The binder covers a largely hydrophobic surface of the bacterial UPF0311 protein DKG75_13230, made up of strands, a proline-containing loop and two short helical stretches. It meets this surface with two helices of its own.

Target sequence: MLPYSSEFAFSYTVALAPPDVVGPGPGGIRLNFRLLGGEFAGPRLKGTVLPGGTDFVTLRSDGVLDIDVRGLLKTEDGAVIDIAYKGVIDAGPDAYAGFLAGSLPAALLVRAAPRLTAAHPDYLWLNRLQFYSIGRAVPQDLKAEFDVYALV

Starting binder: KKKKKKRKKEILKELERAKRNYRQRVERVKREAEESGGDDGEVEAELERAWRYYMEMYFSLLFELKKLD

Predicted structure:
């Protein structure tokens, strides 16, 4: 068994626009949420989440939401950092039918694996690490929050 | 303040009404299809229209509700 540990990197919150409803497709129901912006903060970096990113969400028939996010972070000292992640939300086996019946989940626990890309000298260390995140989304709030950790 | 709280309460009522109206429309469509032997493709299209209308209304109301926070 290979050893590992985790180091907290940063937390963030992000506001979402109402989704663009693509609807039922081959893989499930597609809803795309544009990111309106937000904030992030951690021991080694802090700043804002830039508007303009998108979360491409598919609710599968087995009740799992697949997320796929592309976004940008801007540090207080001016670095632009690309963040991209896929993840899953287990909304339970009845979530697909419930969604079609007009019920949305009350709270969603997100698990994801971000990749970060930076060119600013103070943030090059982000390029060398694999991250994972735990998030919480409540559809009624049109926002999400995440804690991001490095796998070290 | 008090006006935001009143508007928030009104939106929550509208959300419940929209959900109820959607469910009633779905039940009506299904019942009518069983009674007339309706075309499966036509029934699916009607259910899709009902669902899309409800989704658009639901998220529009949620966005308005969020603005009151």
């Amino acid at each position: 068994m290979l050893p590992y540990s985790s180091e907290f990197a940063f937390s963030y919150t992000v506001a979402l626009a109402p989704p663009d409803v693509v609807g039922p497709g081959p893989g499930g129901i597609r809803l795309n949420f544009r990111l309106l912006g937000g904030e992030f903060a951690g021991p080694r970096l802090k700043g804002t989440v830039l508007p303009g990113g998108t979360d491409f969400v598919t609710l599968r028939s087995d009740g799992v939401l697949d997320i796929d996010v592309r976004g940008l972070l801007k540090t207080e000292d001016g670095a632009v950092i690309d963040i991209a992640y896929k993840g899953v939300i287990d909304a339970g086996p009845d979530a697909y039918a419930g969604f079609l019946a007009g019920s949305l989940p009350a709270a969603l626990l997100v698990r994801a694996a971000p990749r970060l890309t930076a060119a600013h000298p103070d943030y090059l260390w982000l390029n060398r690490l694999q991250f994972y995140s735990i998030g919480r989304a409540v559809p009624q709030d049109l926002k999400a929050e995440f804690d991001v950790y490095a796998l070290v | 303040k008090k006006k935001k709280k009143k508007r928030k309460k009104e939106i929550l009522k509208e959300l419940e009404r929209a959900k109820r109206n959607y469910r009633q429309r779905v039940e009506r469509v299904k019942r009518e299809a069983e009674e007339s032997g309706g075309d499966d493709g036509e029934v699916e299209a009607e259910l899709e229209r009902a669902w899309r209308y409800y989704m658009e209304m639901y998220f529009s109301l949620l966005f308005e509700l969020k603005k009151l926070d």

All structures and effects on binding described here are computed, with a model judging each interface, and none is measured. Replacements are always in the binder, and each design is made from the running best and compared with it.

## Design 1: Ser36Ala

Ser36, in the binder's first helix, has no lasting contact with the target. With Ser36Ala, the prediction is essentially unchanged. Alanine makes no contact either, so the hydroxyl seems dispensable. The starting binder remains the running best.

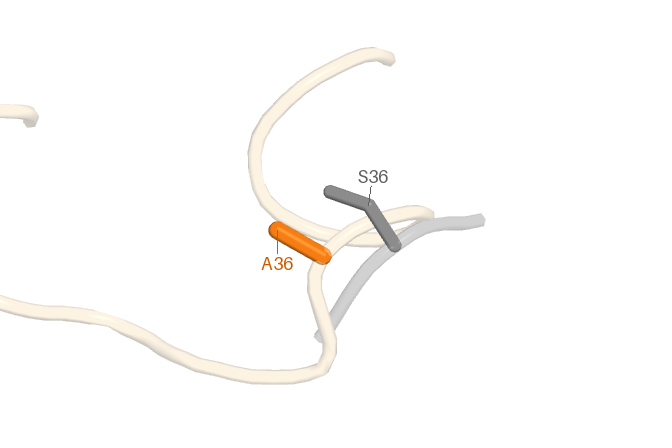
Ser36Ala, with no target residue near enough to draw; close-ups show the old side chain in gray, the new in orange and target residues in blue. Dashes in these pictures mark polar contacts in a single prediction; some don't hold up in repeat predictions, and the text doesn't count them.

## Design 2: Met57Tyr

Met57, in the second helix, also has no stable partner on the target. Met57Tyr is a far better predicted binder and becomes the running best. Tyr57 stays clear of the target too, so its contacts do not explain the gain. An indirect effect on how the helices sit is possible.

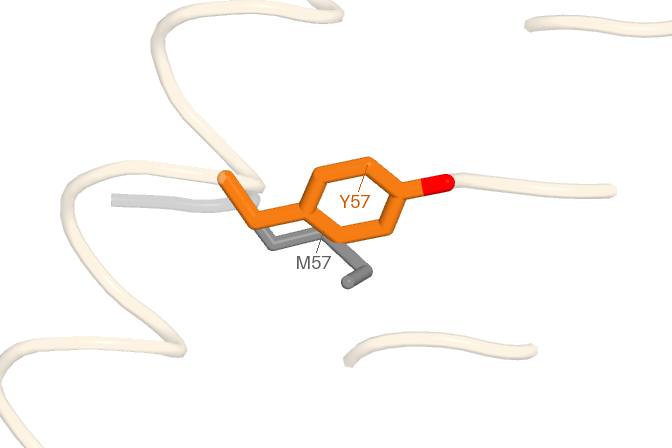
Met57Tyr, with no target residue close enough to show.

## Design 3: Arg52Gln

Arg52, in the second helix, rests against target Val21 and hydrogen-bonds to the backbone of target Val21 and Val22. Arg52Gln is inferior by the score and is dropped. The shorter glutamine still touches Val21 but makes neither bond, which may contribute to the decline.

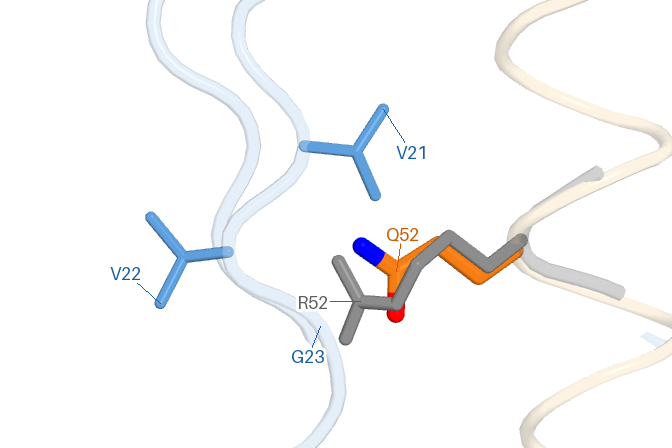
Arg52Gln beside target Val21, Val22 and Gly23.

## Design 4: Glu44Arg + Trp51Phe + Ser60Ala

Of these second-helix residues, only Trp51 steadily engages the target, lying against Val21, Gly23, Ile29, Phe99 and Leu100. The combination comes out level in the prediction and is not kept.

Arg44 and Ala60 remain out of contact. Phe51 trades target Val21 for Pro24, while binder Met55 picks up target Val21 and Leu104. Binder Arg52 loses both backbone bonds, so either those are not essential or the new packing compensates.

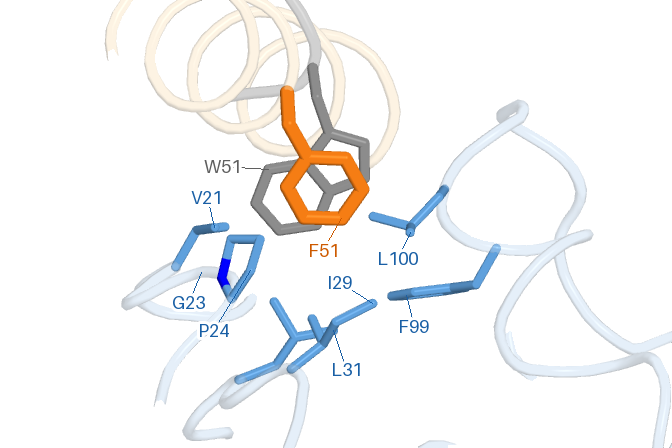
Trp51Phe among target Val21, Gly23, Pro24, Ile29, Phe99 and Leu100.

## Design 5: Trp51Phe

Here Trp51 alone is replaced, in the same nonpolar patch. The design is on a par with the running best, which stays. Phe51 touches target Pro24, Ile29, Phe99 and Leu100, and binder Met55 reaches the vacated Val21. The patch apparently accepts a smaller ring.

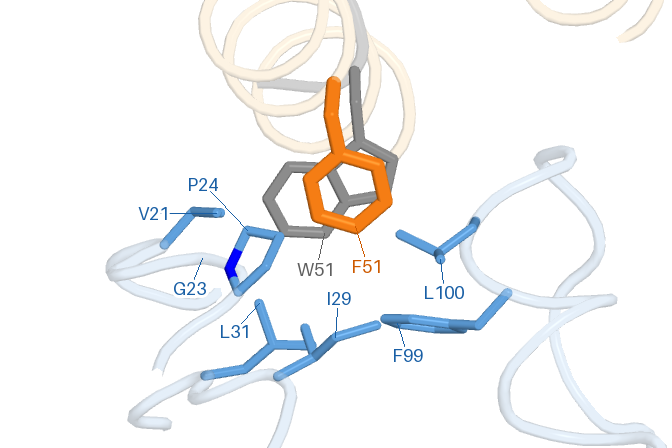
Trp51Phe alone, near target Val21, Pro24, Ile29, Phe99 and Leu100.

## Design 6: Arg52Glu + Phe63Leu + Lys66Leu

Arg52 bonds to the backbone of target Val21 and Val22. Farther along the second helix, Phe63 nestles against target Pro18, Leu36 and Leu142, while Lys66 touches Leu142 and bonds to the Asp141 backbone.

This design falls far behind in the prediction and is discarded. The model cannot place it reliably, so its contacts are unknown. Neither glutamate nor leucine can donate a side-chain hydrogen bond to a backbone carbonyl, and an aromatic ring is lost too. Any of these could be responsible.

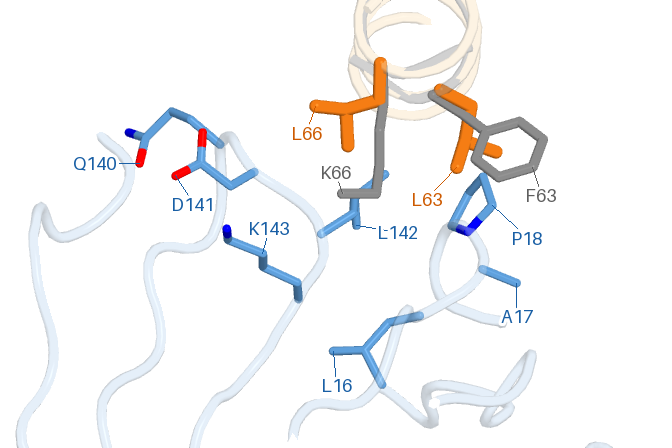
Phe63Leu and Lys66Leu, overlaid on the earlier pose, near target Pro18, Asp141 and Leu142.

## Design 7: Tyr22His + Tyr54Lys + Phe63Arg

Tyr22, in the first helix, bonds to the backbone of target Leu100 and lies over Ala101 and Gly102. Tyr54, in the second, touches and bonds to target Gly102, and Phe63 covers target Pro18, Leu36 and Leu142.

The result is a much poorer predicted binder and is set aside. No trustworthy pose emerges. Putting polar or charged groups on these nonpolar surfaces is probably costly, though the three effects cannot be separated.

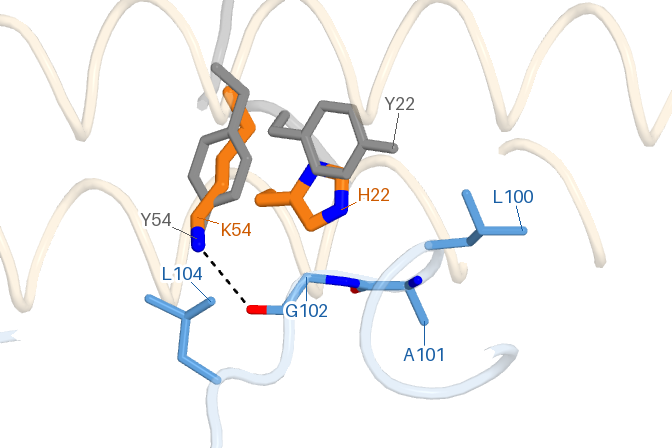
Tyr22His and Tyr54Lys beside target Leu100, Ala101, Gly102 and Leu104.

## Design 8: Arg23Lys + Arg52Lys + Glu56His

Arg23, in the first helix, hydrogen-bonds to target Ser103 and the Ala101 backbone. Arg52 bonds to target Val21 and Val22, and Glu56, one turn along, just grazes Val21.

The design is far inferior by the score and is not retained. Lys23 only brushes target Ala101, Lys52 keeps just the Val22 bond, and His56 has no steady contact. Lysine preserves the charge but lacks arginine's broad hydrogen-bonding group, which may account for part of the loss.

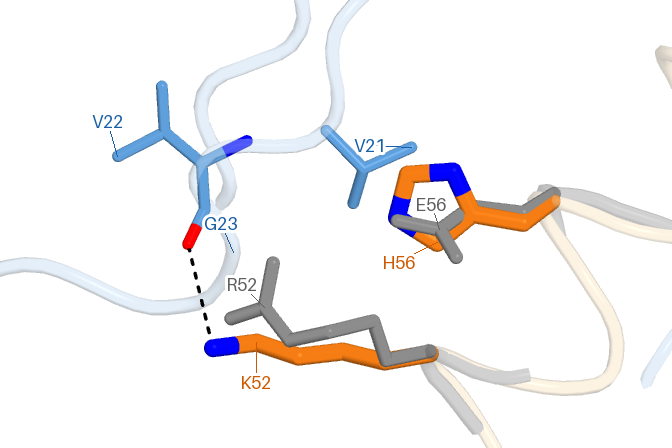
Arg52Lys and Glu56His near target Val21, Val22 and Gly23.

## Design 9: Arg23Tyr + Trp51Met + Arg52Val

These replace the arginine bonded to target Ala101 and Ser103, the tryptophan in the nonpolar patch, and the arginine bonded to target Val21 and Val22. The design comes out far behind in the prediction, leaving the running best in place.

Tyr23 loses hold of the target, Met51 reaches only Pro24, Ile29 and Phe99, and Val52 merely rests on Val21. As in design 8, the bonds from binder position 23 vanish, which suggests they matter without proving it.

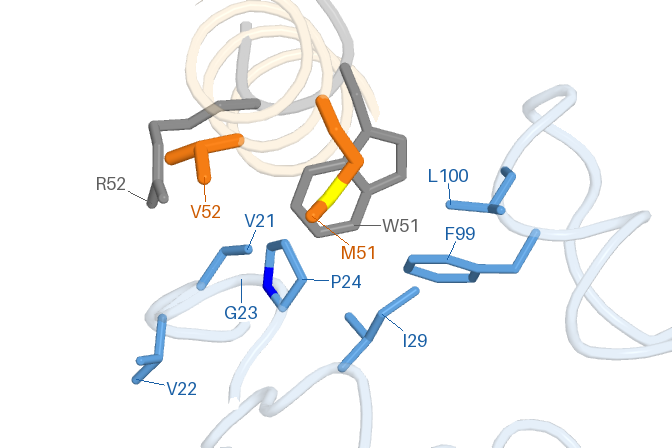
Trp51Met and Arg52Val near target Val21, Val22, Pro24, Ile29 and Phe99.

## Design 10: Trp51Phe + Met55Trp + Lys66Arg

Trp51 occupies the nonpolar patch, Met55 touches only target Phe99, and Lys66 meets target Asp141 and Leu142. This design is far superior by the score and becomes the running best.

Phe51 keeps all the old partners and adds target Pro24. Trp55 spreads over target Phe99, Gly102, Ser103 and Leu104 and bonds to the Phe99 backbone. Arg66 bonds to the backbone of target Leu16 and Leu142 and leans on Lys143. Binder Lys19 now touches target Gly102.

Trp51Phe alone was neutral, so the gain plausibly comes from the wider indole at 55, the arginine at 66, or the three replacements acting together.

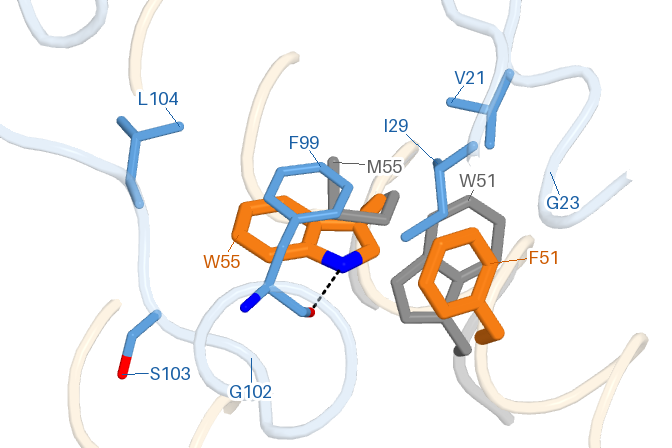
Trp51Phe and Met55Trp against target Val21, Ile29, Phe99, Gly102, Ser103 and Leu104.

## Design 11: Arg52Gln

In the new running best, Arg52 has only marginal contact with target Val21. Arg52Gln leaves the prediction about where it was and is not adopted.

Gln52 bonds to the backbone of target Val21 and Val22, while binder Phe51, Glu56 and Phe59 each lose some packing. Unlike in design 3, the arginine has no steady bonds to give up, which may be why the same replacement fares differently.

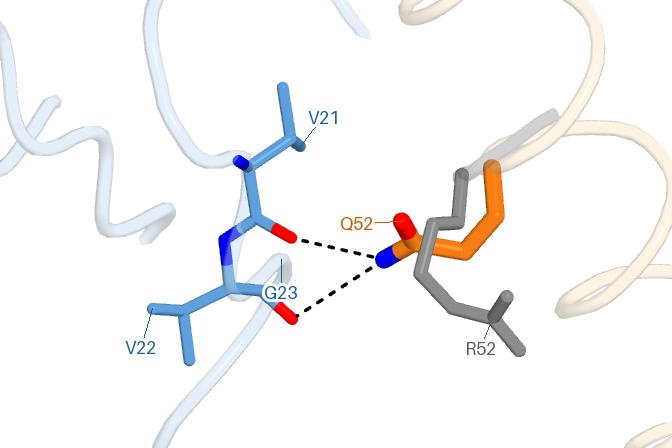
Arg52Gln next to target Val21, Val22 and Gly23.

## Design 12: Lys19Arg + Phe51Tyr + Arg66His

Lys19, in the first helix, touches target Gly102, Phe51 fills the nonpolar patch, and Arg66 links target Leu16 and Leu142. The combination is a poorer predicted binder and is dropped.

Arg19 gains a bond to the target Gly102 backbone, but Tyr51 loses target Val21, Gly23 and Pro24. His66 shifts to target Gln140 and Asp141. A hydroxyl may sit badly in the patch, or histidine may be too short to bridge as arginine does.

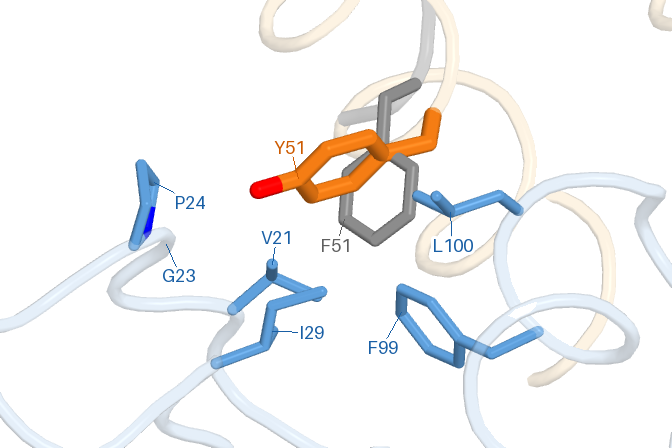
Phe51Tyr among target Val21, Gly23, Pro24, Ile29, Phe99 and Leu100.

## Design 13: Tyr54Phe

Tyr54 lies on target Gly102 and hydrogen-bonds to its backbone. Tyr54Phe is about equal by the score, so the tyrosine stays. Phe54 keeps the packing without the bond, suggesting that the hydroxyl adds little.

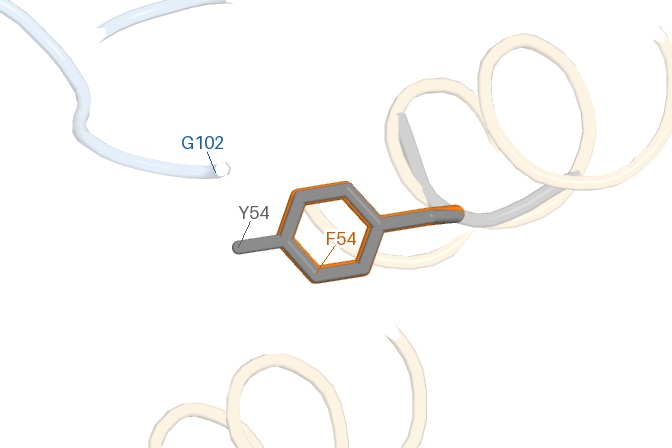
Tyr54Phe over target Gly102.

## Design 14: Glu56Thr

Glu56 now rests against target Val21. Glu56Thr is a comparable predicted binder and is not carried forward. Thr56 scarcely reaches Val21, but binder Trp55 takes up that contact. The carboxylate appears unnecessary.

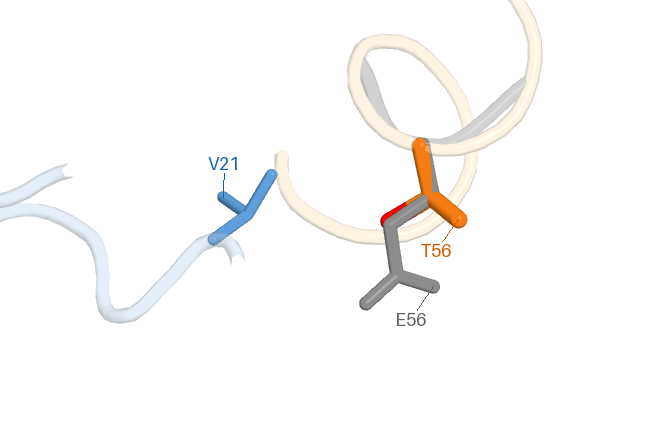
Glu56Thr beside target Val21.

## Design 15: Phe51Leu

Phe51 spans target Val21, Gly23, Pro24, Ile29, Phe99 and Leu100. Phe51Leu draws level in the prediction, and the running best stands. Leu51 retains only Pro24, Phe99 and Leu100, so with Trp55 nearby, a smaller hydrophobic side chain seems sufficient.

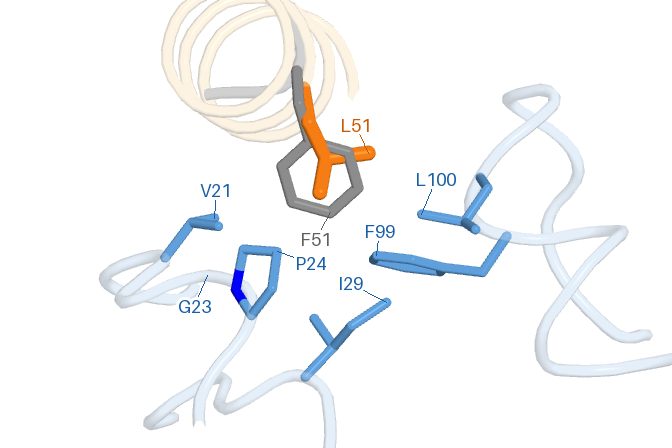
Phe51Leu near target Val21, Gly23, Pro24, Ile29, Phe99 and Leu100.

## Design 16: Tyr22Trp + Glu56Asp + Phe59Tyr

Tyr22 engages target Leu100, Ala101 and Gly102, and Glu56 touches target Val21. Phe59, in the second helix, sits among target Pro18, Pro19, Phe33, Leu104 and Leu142.

The design is a far poorer predicted binder and is discarded. Its placement is too uncertain to assign contacts. Since position 56 tolerated threonine, the extra bulk at 22 or a buried hydroxyl at 59 is the likelier cause, though neither is tested alone.

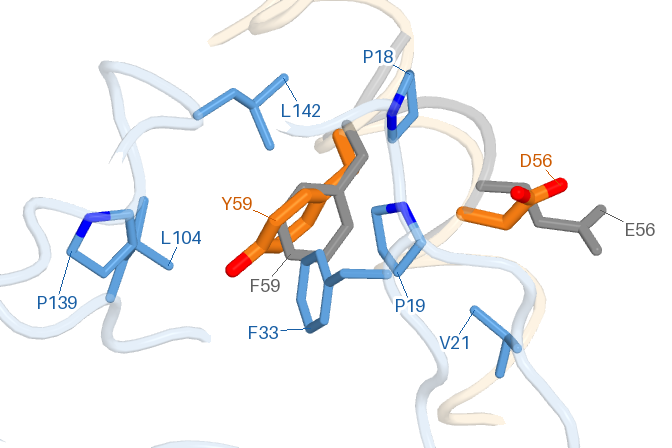
Phe59Tyr and Glu56Asp near target Pro18, Pro19, Val21, Phe33, Leu104 and Leu142.

## What the predictions favor

The best overall is design 10, carrying Trp51Phe + Met55Trp + Met57Tyr + Lys66Arg. It is a far better predicted binder than the start, with a confidently modelled interface.

Final binder: KKKKKKRKKEILKELERAKRNYRQRVERVKREAEESGGDDGEVEAELERAFRYYWEYYFSLLFELRKLD

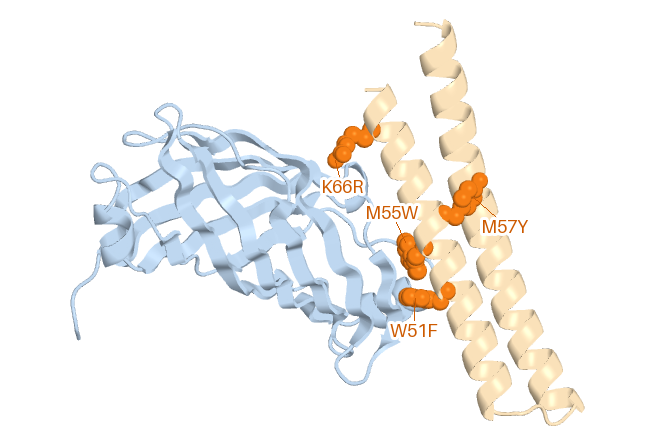
The final complex, with the target in pale blue, the binder in pale orange and side chains that differ from the start as orange spheres.

The predictions favor a hydrophobic face along the binder's second helix. Position 51 accepts tryptophan, phenylalanine or leucine in the backgrounds tried, and position 54 accepts either tyrosine or phenylalanine. Trp55 covers target Phe99 and the loop after it, while Phe59 and Phe63 pack around target Pro18 and Leu142. Tyr57 is favored despite making no steady contact.

Around this face, the favored design hydrogen-bonds mostly to the target's backbone: Tyr22 to Leu100, Arg23 to Ala101, and Arg66 to Leu16 and Leu142. Binder positions 52 and 56 allow some variation once the other replacements are in place.

The predictions discourage adding charges or hydroxyls to the hydrophobic face, and replacing binder Tyr22, Arg23 or Arg66. These cautions all come from combined replacements, so the cost of each one alone remains uncertain.